The target is a rhodanese domain-containing protein from Organic Lake phycodnavirus 2.

Target sequence, possibly a single domain of the protein: MGNIYSSFPMIHFEDIYKENSVLINTLQEHEQGCLIHNTIPANQEIHIMNTYLKTNKKVRIIIYGKNYGDKSIIKKFNQLKKLGFSNVFIYFGGMFEWIMLQEIYGNDNFKTDGTTLDILQFK

Starting nanobody, numbered sequentially along the chain: QVQLQESGGGLVQPGGSLRLSCAASGFTIRYAPLRWYRQAPGEEREFVAFIQSRSDKTNYADSVKGRFTISRDNGKNTLYLQMNSLKPEDTAVYFCVALIELFDFSWGQGTQVTVSS

Backbone model:
């Protein structure tokens, strides 16, 4: 059953870097030590997004979370749309998928800023 | 068909050592990310150690760092966990785990390690 996911503009892992994008996450504070490469750290997000609200509401934004079941990405998506951002996408695979891909295919193909000890914490 | 079989567990006194083995069949460990997890009765599984495929990079839980060493022998298709300076809190069933392909984790049956004074 993928009906809820089919109602959102989704990004697959191959498409993360296809275009210039603002990449943001909904991970918990203790999970901020390992992010998809070039993700805006959560502690800078409010400042950076407020700047875009004033300058470019059409900026391409990609949201990701923990894994496919992370409902916080839906909440973040709705918040950004309500603020007037028009070009917002979701990477549903999240950190769990990204780190699995990194482990299988190598760091150069699926870069992260930082490292994680226990991939199954994102399951 | 993929199979992981742990061995080398047993009863040991505090301060002692054990070496766990995990024999793999149905896949080549050189290309799979490999891990050890452990589980004490009534507790959730706990990450112990990781060794990356194709490299020497390893990671350890803070509770075992400096005491445990994960390694592999690609020629024997076997993963190892050398456990030194064992403590009663290391008592658990130890599992080897392989990421065979995306979302496909294979687990061994586990081997019991008991550290008692």
């Amino acid at each position: 059953m993928g009906n809820i996911y089919s109602s959102f503009p989704m990004i697959h892992f191959e498409d993360i870097y296809k275009e210039n994008s603002v990449l943001i996450n909904t991970l918990q504070e203790h999970e901020q030590g390992c992010l998809i490469h070039n993700t805006i750290p959560a502690n800078q997000e409010i400042h950076i997004m407020n700047t875009y609200l004033k300058t470019n509401k059409k900026v391409r934004i990609i949201i990701y979370g923990k894994n496919y079941g992370d409902k916080s990405i839906i909440k973040k998506f709705n918040q950004l749309k309500k603020l007037g951002f028009s070009n917002v996408f979701i990477y549903f695979g999240g950190m769990f998928e990204w780190i699995m891909l990194q482990e299988i295919y190598g760091n150069d193909n699926f870069k992260t800023d930082g490292t994680t000890l226990d991939i199954l914490q994102f399951k | 068909q993929v199979q992981l079989q742990e061995s080398g567990g047993g009863l040991v006194q505090p301060g002692g050592s054990l070496r766990l083995s995990c024999a793999a069949s149905g896949f080549t460990i050189r290309y799979a990310p490999l891990r050890w997890y452990r589980q004490a009765p009534g507790e959730e599984r706990e990450f112990v150690a990781f060794i990356q495929s194709r490299s020497d990079k390893t990671n350890y839980a803070d509770s075992v760092k400096g005491r445990f060493t994960i390694s592999r022998d690609n020629g024997k298709n076997t993963l190892y966990l050398q456990m030194n300076s064992l403590k009663p809190e290391d008592t658990a069933v130890y599992f080897c785990v392989a990421l065979i392909e995306l979302f496909d984790f294979s687990w061994g049956q586990g081997t019991q390690v008991t550290v008692s004074s």

Every structure and binding outcome here comes from computation rather than experiment.

## Mutant 1: E101M and F105P

We begin with E101M and F105P in the binder's CDR3, and computed binding goes down sharply. In the starting design, our baseline, Glu101 only grazes the target's Ile104, while Phe105 rests against its Phe96, Met100 and Leu120. The mutant has no reliable placement on the target. Proline removes an aromatic ring and constrains the backbone, so it is the likelier cause, though the pair cannot tell us for certain. We keep the baseline.

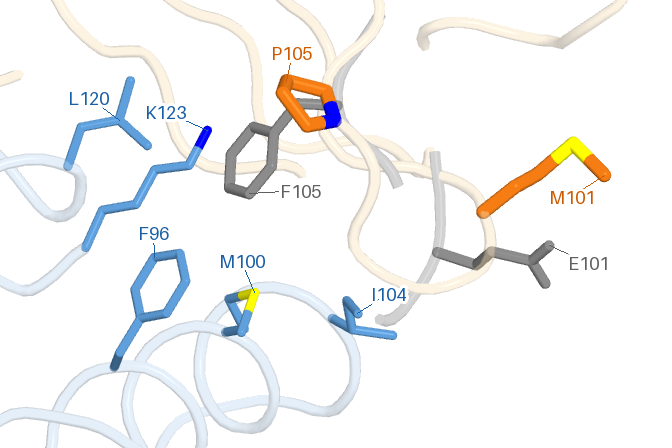
F105P and E101M are laid onto the earlier pose near Phe96, Met100, Ile104 and Leu120, with old side chains gray, new ones orange and target residues blue. In every panel, a dashed line is a polar contact in that particular model; the text follows the consensus of the predictions, so the two can differ.

## Mutant 2: R54G

Next comes R54G in CDR2, and computed binding stays about level. The binder's Arg54 makes a hydrogen bond to the backbone of the target's Ile104, and glycine makes no lasting contact. Why would that cost so little? A long, flexible arginine may give up about as much in freedom and hydration as the bond returns. The baseline stays.

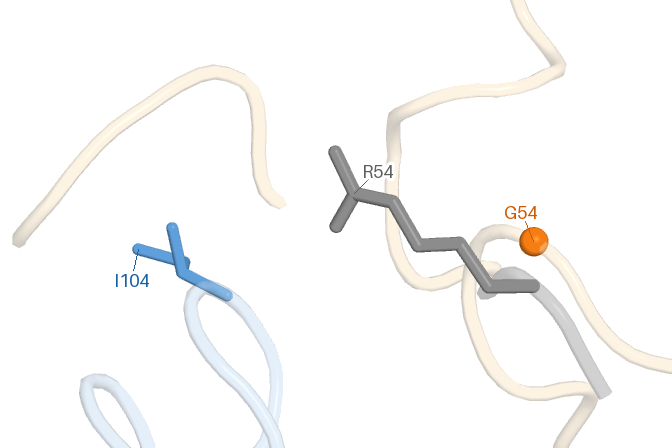
R54G is shown beside the target's Ile104.

## Mutant 3: N59Y and L102Y

With N59Y in CDR2 and L102Y in CDR3, computed binding goes far down. In the baseline, Asn59 lies against the target's Leu117, and Leu102 meets its Met100, Leu101 and Ile104. That helical patch is nonpolar, a natural partner for leucine. With the tyrosines, the model cannot settle on a pose. Either ring could be too bulky for its site, and we keep neither.

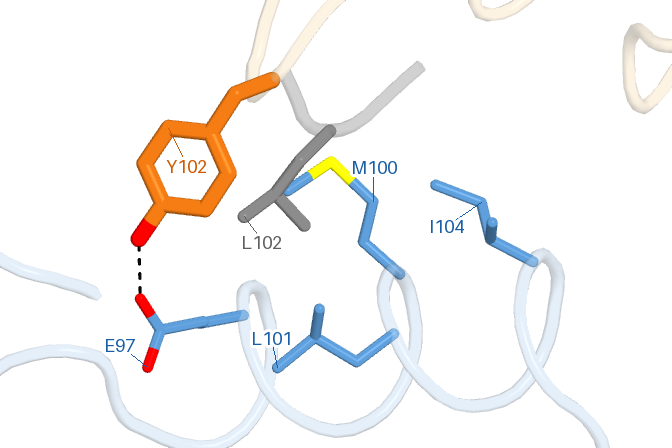
L102Y is shown with the target's Glu97, Met100, Leu101 and Ile104.

## Mutant 4: E101W and F103L

Back in CDR3, E101W with F103L sends computed binding steeply down. The binder's Phe103 spreads across the target's Tyr68, Phe96, Glu97 and Met100, whereas Glu101 merely brushes Ile104. The mutant's docking is uncertain. Leucine is still hydrophobic, but it may lack the broad, flat face this site seems to use. The large tryptophan could also disturb the loop. Both are dropped.

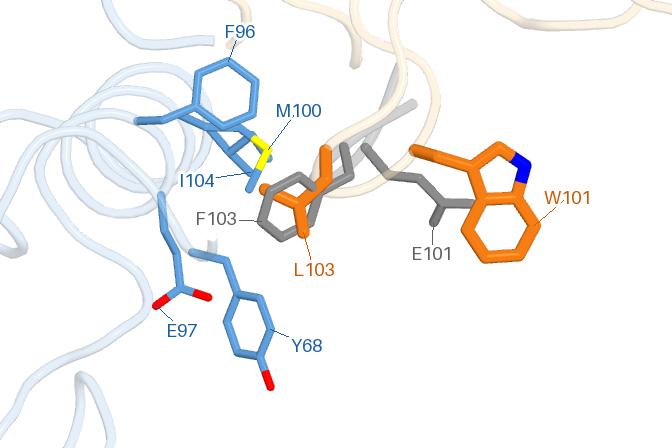
F103L and E101W are shown with the target's Tyr68, Phe96, Glu97, Met100 and Ile104.

## Mutant 5: S53A and L99R

Now take S53A in CDR2 and L99R in CDR3: computed binding goes down by a wide margin. The baseline's Ser53 hydrogen-bonds to the backbone of the target's Glu103, and Leu99 sits against its Met100 and Ile104. No dependable complex emerges for the mutant. Alanine has no hydroxyl to offer, and arginine brings a charge to a greasy surface, so either could explain the loss. The baseline is unchanged.

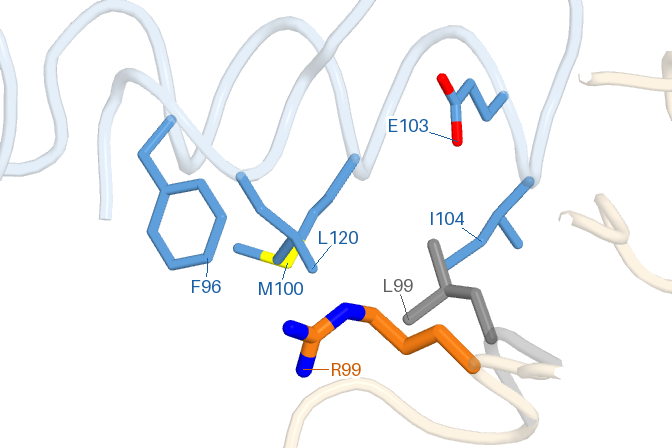
L99R is laid onto the earlier pose among the target's Phe96, Met100, Glu103, Ile104 and Leu120.

## Mutant 6: R30S and N59L

We pair R30S in CDR1 with N59L in CDR2, and computed binding goes up. Binder position 30 has no consistent contact as either arginine or serine. Position 59 meets the target's Leu117 before and after, but now a nonpolar side chain faces a nonpolar partner. Nearby, the binder's Gln52 gains a hydrogen bond to the backbone of the target's Glu103. The leucine is an appealing explanation, but it is not tested alone. Both mutations enter the new baseline.

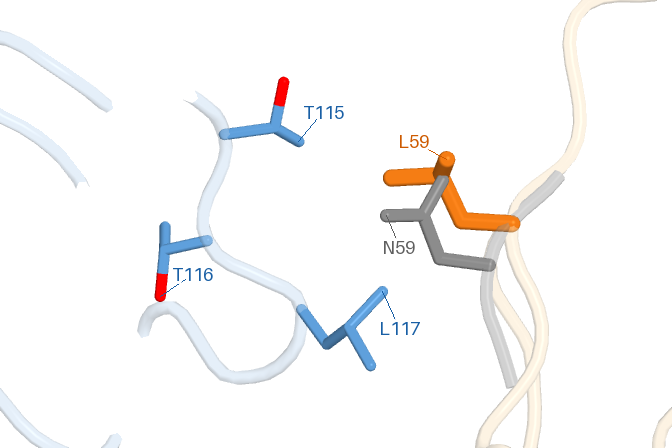
N59L is shown beside the target's Thr115, Thr116 and Leu117.

## Mutant 7: L59M and L102F

For L59M with L102F, computed binding goes down heavily. The baseline's Leu59 touches the target's Leu117, and Leu102 covers its Met100, Leu101 and Ile104. Both replacements are hydrophobic, yet the model finds no convincing arrangement. This suggests that shape matters too: a ring at 102 may crowd the helix, or the flexible methionine may fit less well at 59. We keep both leucines.

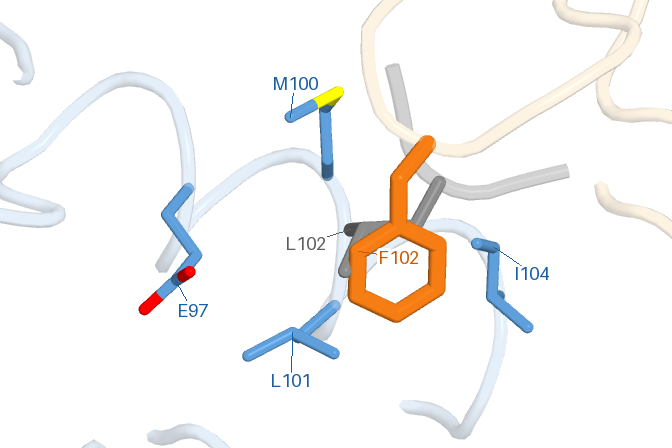
L102F is shown with the target's Glu97, Met100, Leu101 and Ile104.

## Mutant 8: Q52R and R54S

Computed binding goes down when we make Q52R and R54S in CDR2. The binder's Gln52 lies against the target's Glu103 and hydrogen-bonds to its backbone. Arginine gives that up and bonds to the target's Asn107 instead. Position 54 is not engaged in either this baseline or the mutant, and glycine was tolerated there earlier. So the exchange at 52 is the more probable cause, and the baseline stands.

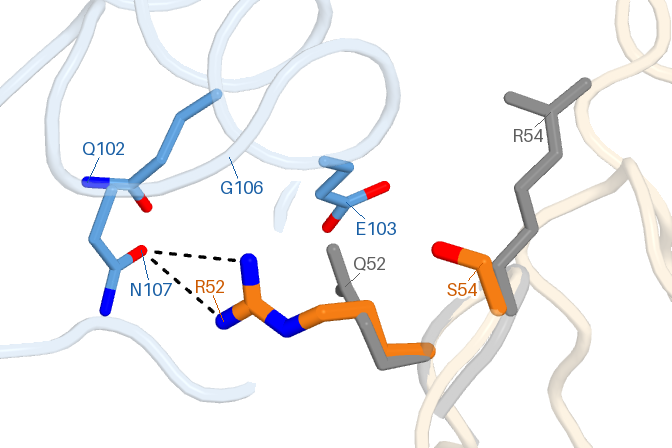
Q52R and R54S are shown near the target's Gln102, Glu103, Gly106 and Asn107.

## Mutant 9: F103Y

Here is F103Y in CDR3, for which computed binding goes up. The binder's ring still lies against the target's Tyr68, Phe96, Glu97 and Met100, and the tyrosine adds a hydrogen bond to Glu97. Because this mutation comes alone, we can give it the credit. The likely reason is that it preserves the aromatic packing while offering a hydroxyl to an acidic neighbor. This becomes the baseline.

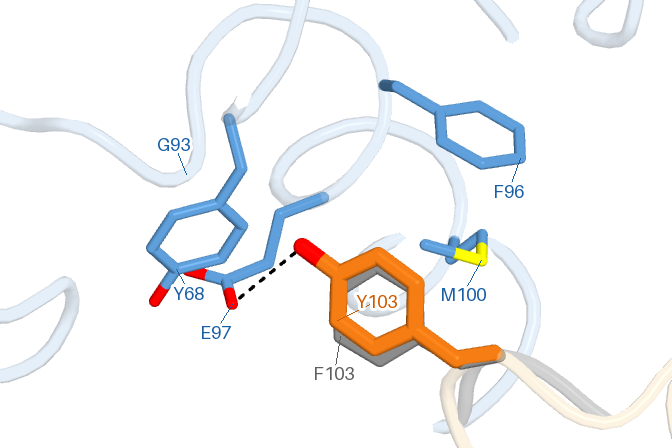
F103Y is shown with the target's Tyr68, Gly93, Phe96, Glu97 and Met100.

## Mutant 10: L99E

L99E, on its own in CDR3, takes computed binding a long way down. The binder's Leu99 nestles against the target's Met100 and Ile104, and with glutamate the pose becomes unreliable. A carboxylate is costly to strip of water, and these nonpolar partners offer little in return. Repulsion from the target's nearby Glu103 may add to that cost. Leucine stays.

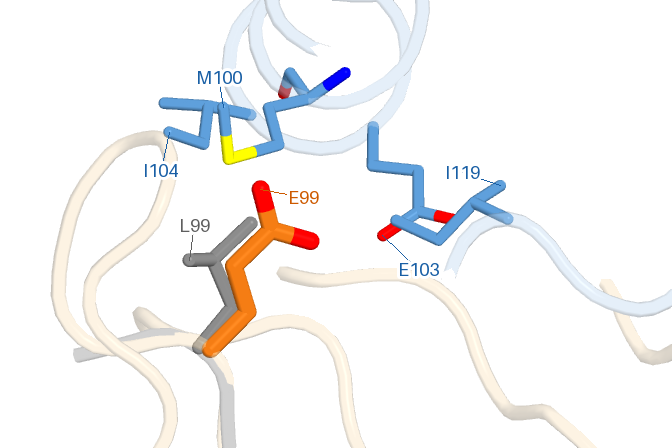
L99E is laid onto the earlier pose near the target's Met100, Glu103, Ile104 and Ile119.

## Mutant 11: S53N and L102N

Combine S53N with L102N, and computed binding goes down drastically. In the baseline, Ser53 bonds to the backbone of the target's Glu103, and Leu102 meets Met100, Leu101 and Ile104. We get no trustworthy pose for the mutant. Asparagine is close to leucine in size but polar, probably a poor match for that patch, and at 53 it may not reproduce serine's bonding geometry. Neither is carried forward.

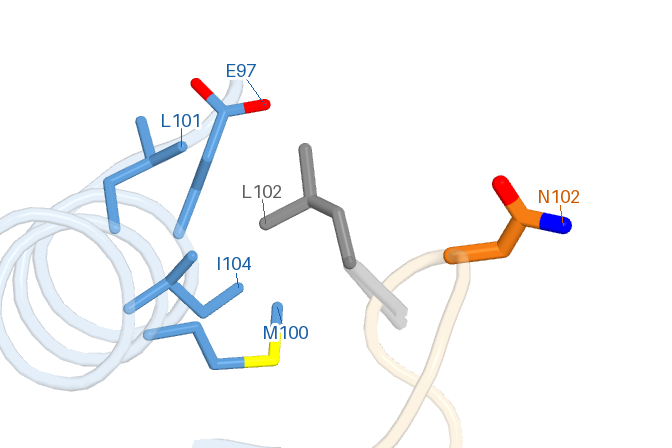
L102N is shown with the target's Glu97, Met100, Leu101 and Ile104.

## Mutant 12: Q52N and L99Q

Q52N and L99Q together bring computed binding far down. The binder's Gln52 reaches the backbone of the target's Glu103, and Leu99 contacts Met100 and Ile104, but the mutant cannot be placed with confidence. The shorter asparagine may fail to reach its partner. At 99, arginine, glutamate and now neutral glutamine all accompany large losses, which fits a need for a nonpolar side chain, although only glutamate is tested alone. We stay with the baseline.

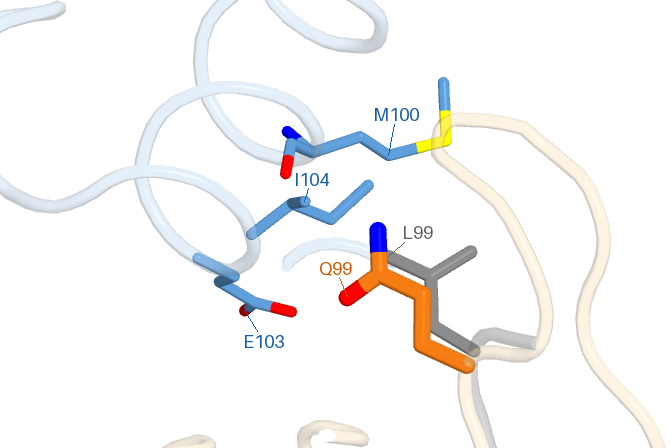
L99Q is laid onto the earlier pose beside the target's Met100, Glu103 and Ile104.

## Mutant 13: S53D and F105L

With S53D and F105L, computed binding goes down steeply, and the model is unsure where the binder sits. Aspartate replaces the serine that bonds to the target's Glu103 backbone, putting a negative charge near an acidic residue. Leucine replaces the ring that spans the target's Phe96, Met100 and Leu120, and may cover them less fully. We cannot separate these effects, and both mutations are set aside.

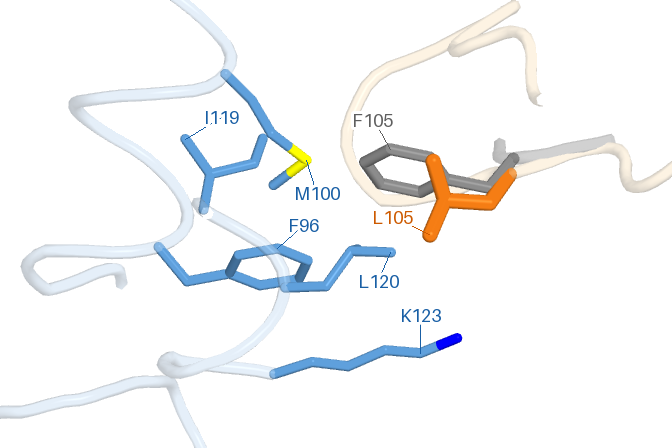
F105L is laid onto the earlier pose near the target's Phe96, Met100, Ile119 and Leu120.

## Mutant 14: R35N and Y103T

We turn to R35N in CDR1 and Y103T in CDR3, where computed binding goes down severely. The binder's Arg35 forms a salt bridge with the target's Glu103, which a short, neutral asparagine cannot do. Threonine retains a hydroxyl at binder position 103, but lacks the ring that covers Phe96 and Met100, and probably the reach to Glu97. No credible pose remains, and either loss might be enough. The baseline holds.

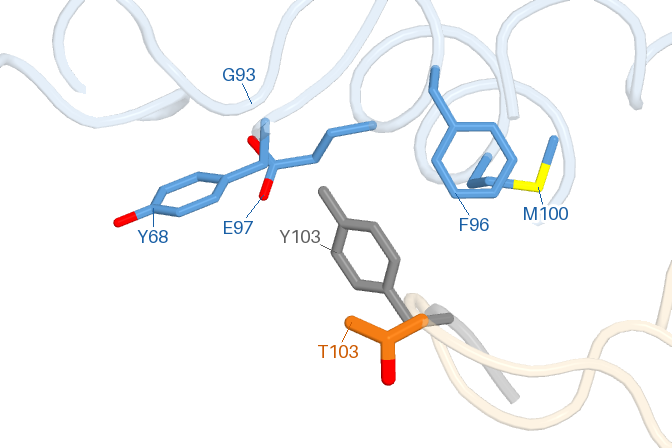
Y103T is shown with the target's Tyr68, Gly93, Phe96, Glu97 and Met100.

## Mutant 15: S53Y and Y103F

S53Y with Y103F moves computed binding far down. Here we do have a pose to read. At binder position 53, the hydrogen bond shifts from the backbone of the target's Glu103 to that of Ile104, and the tyrosine also leans on Ile104. The binder's Phe103 keeps the ring contacts but loses the bond to Glu97. Undoing F103Y plausibly explains part of the fall, and its size hints that Tyr53 also costs something, despite its new contacts. We keep Ser53 and Tyr103.

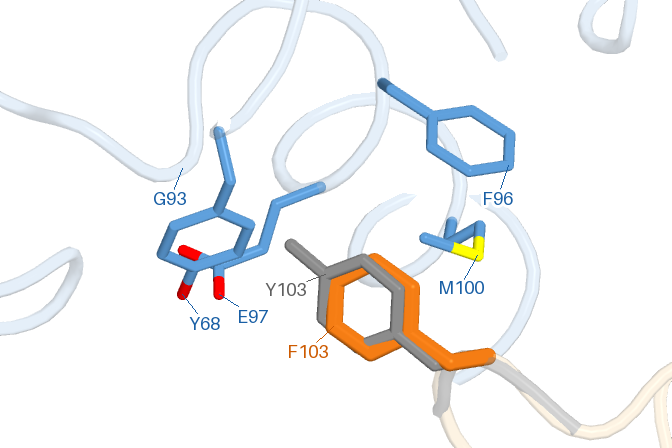
Y103F is shown with the target's Tyr68, Gly93, Phe96, Glu97 and Met100.

## Mutant 16: F105A

Under the single mutation F105A, computed binding goes down sharply. A methyl group replaces the binder's ring against the target's Phe96, Met100 and Leu120, and the model no longer finds a firm pose. This isolates a position we have so far changed only in pairs. Together with the proline and leucine mutants, it suggests that this hydrophobic site needs a large, flat side chain. Phe105 remains.

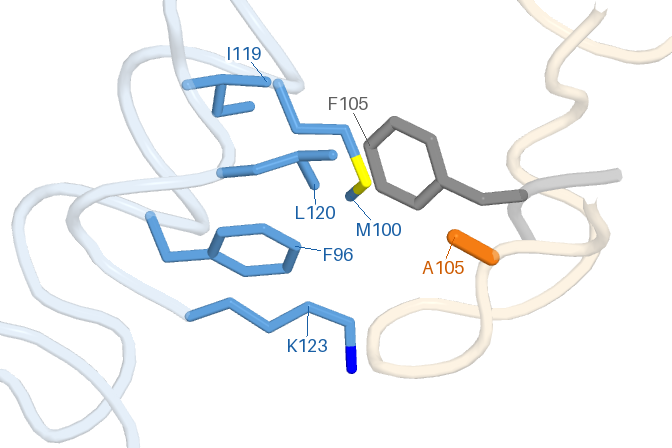
F105A is shown with the target's Phe96, Met100, Ile119 and Leu120.

## Mutant 17: K57R and E101A

With K57R in CDR2 and E101A in CDR3, computed binding goes up. The binder's Lys57 skims the target's Asn107, and arginine skims Thr115 as well. Position 101 only brushes the target's Ile104, before and after. Elsewhere, the binder's Gln52 gains a hydrogen bond to the backbone of the target's Gln102. Removing a negative charge near this acidic helix might help, but such light contacts do not clearly explain the gain or assign it to either mutation. Both are kept.

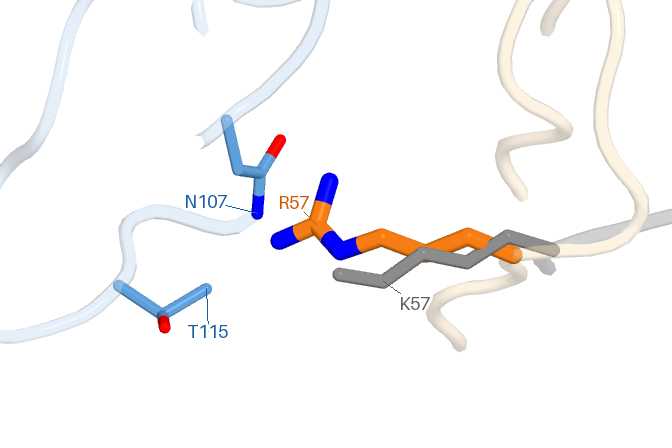
K57R is shown near the target's Asn107 and Thr115.

## What this target wants

That last mutant is the best design overall. It carries R30S, K57R, N59L, E101A and F103Y, with a confidently modelled interface and computed binding far above the start.

Final sequence: QVQLQESGGGLVQPGGSLRLSCAASGFTISYAPLRWYRQAPGEEREFVAFIQSRSDRTLYADSVKGRFTISRDNGKNTLYLQMNSLKPEDTAVYFCVALIALYDFSWGQGTQVTVSS

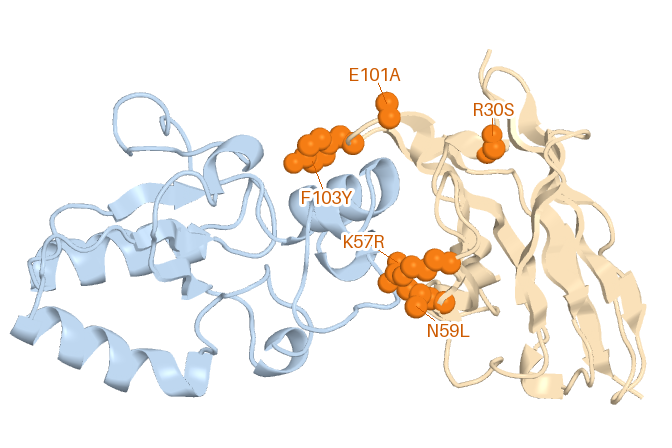
The final complex is shown with the target pale blue, the binder pale orange and the side chains that differ from the start as orange spheres.

The predictions favor a hydrophobic CDR3 fitted to the target's helix from Phe96 to Ile104. That means leucine at binder position 99 against Met100 and Ile104, phenylalanine at 105 across Phe96, Met100 and Leu120, and tyrosine at 103, bonding to Glu97. Single mutations support each of these. Leucine also looks preferable at 102, though that evidence comes only from pairs.

Around the target's Gln102 to Ile104, the favored binder is polar: Arg35 makes the salt bridge to Glu103, while Gln52 and a small Ser53 bond to the backbone. The binder's Leu59 offers a nonpolar partner to the target's Leu117. Its framework residues Tyr37, Phe47 and Trp107 cover the target's Leu117, Asp118 and Leu120, with Tyr37 bonding to Asp118, but their importance is untested.

The predictions argue against charged or polar residues at binder position 99 and against shrinking the ring at 105. Less directly, they discourage losing the ring at 103, putting aromatic or polar residues at 102, and replacing Arg35, Gln52 or Ser53. Positions 30, 54, 57 and 101 appear to leave more room for change.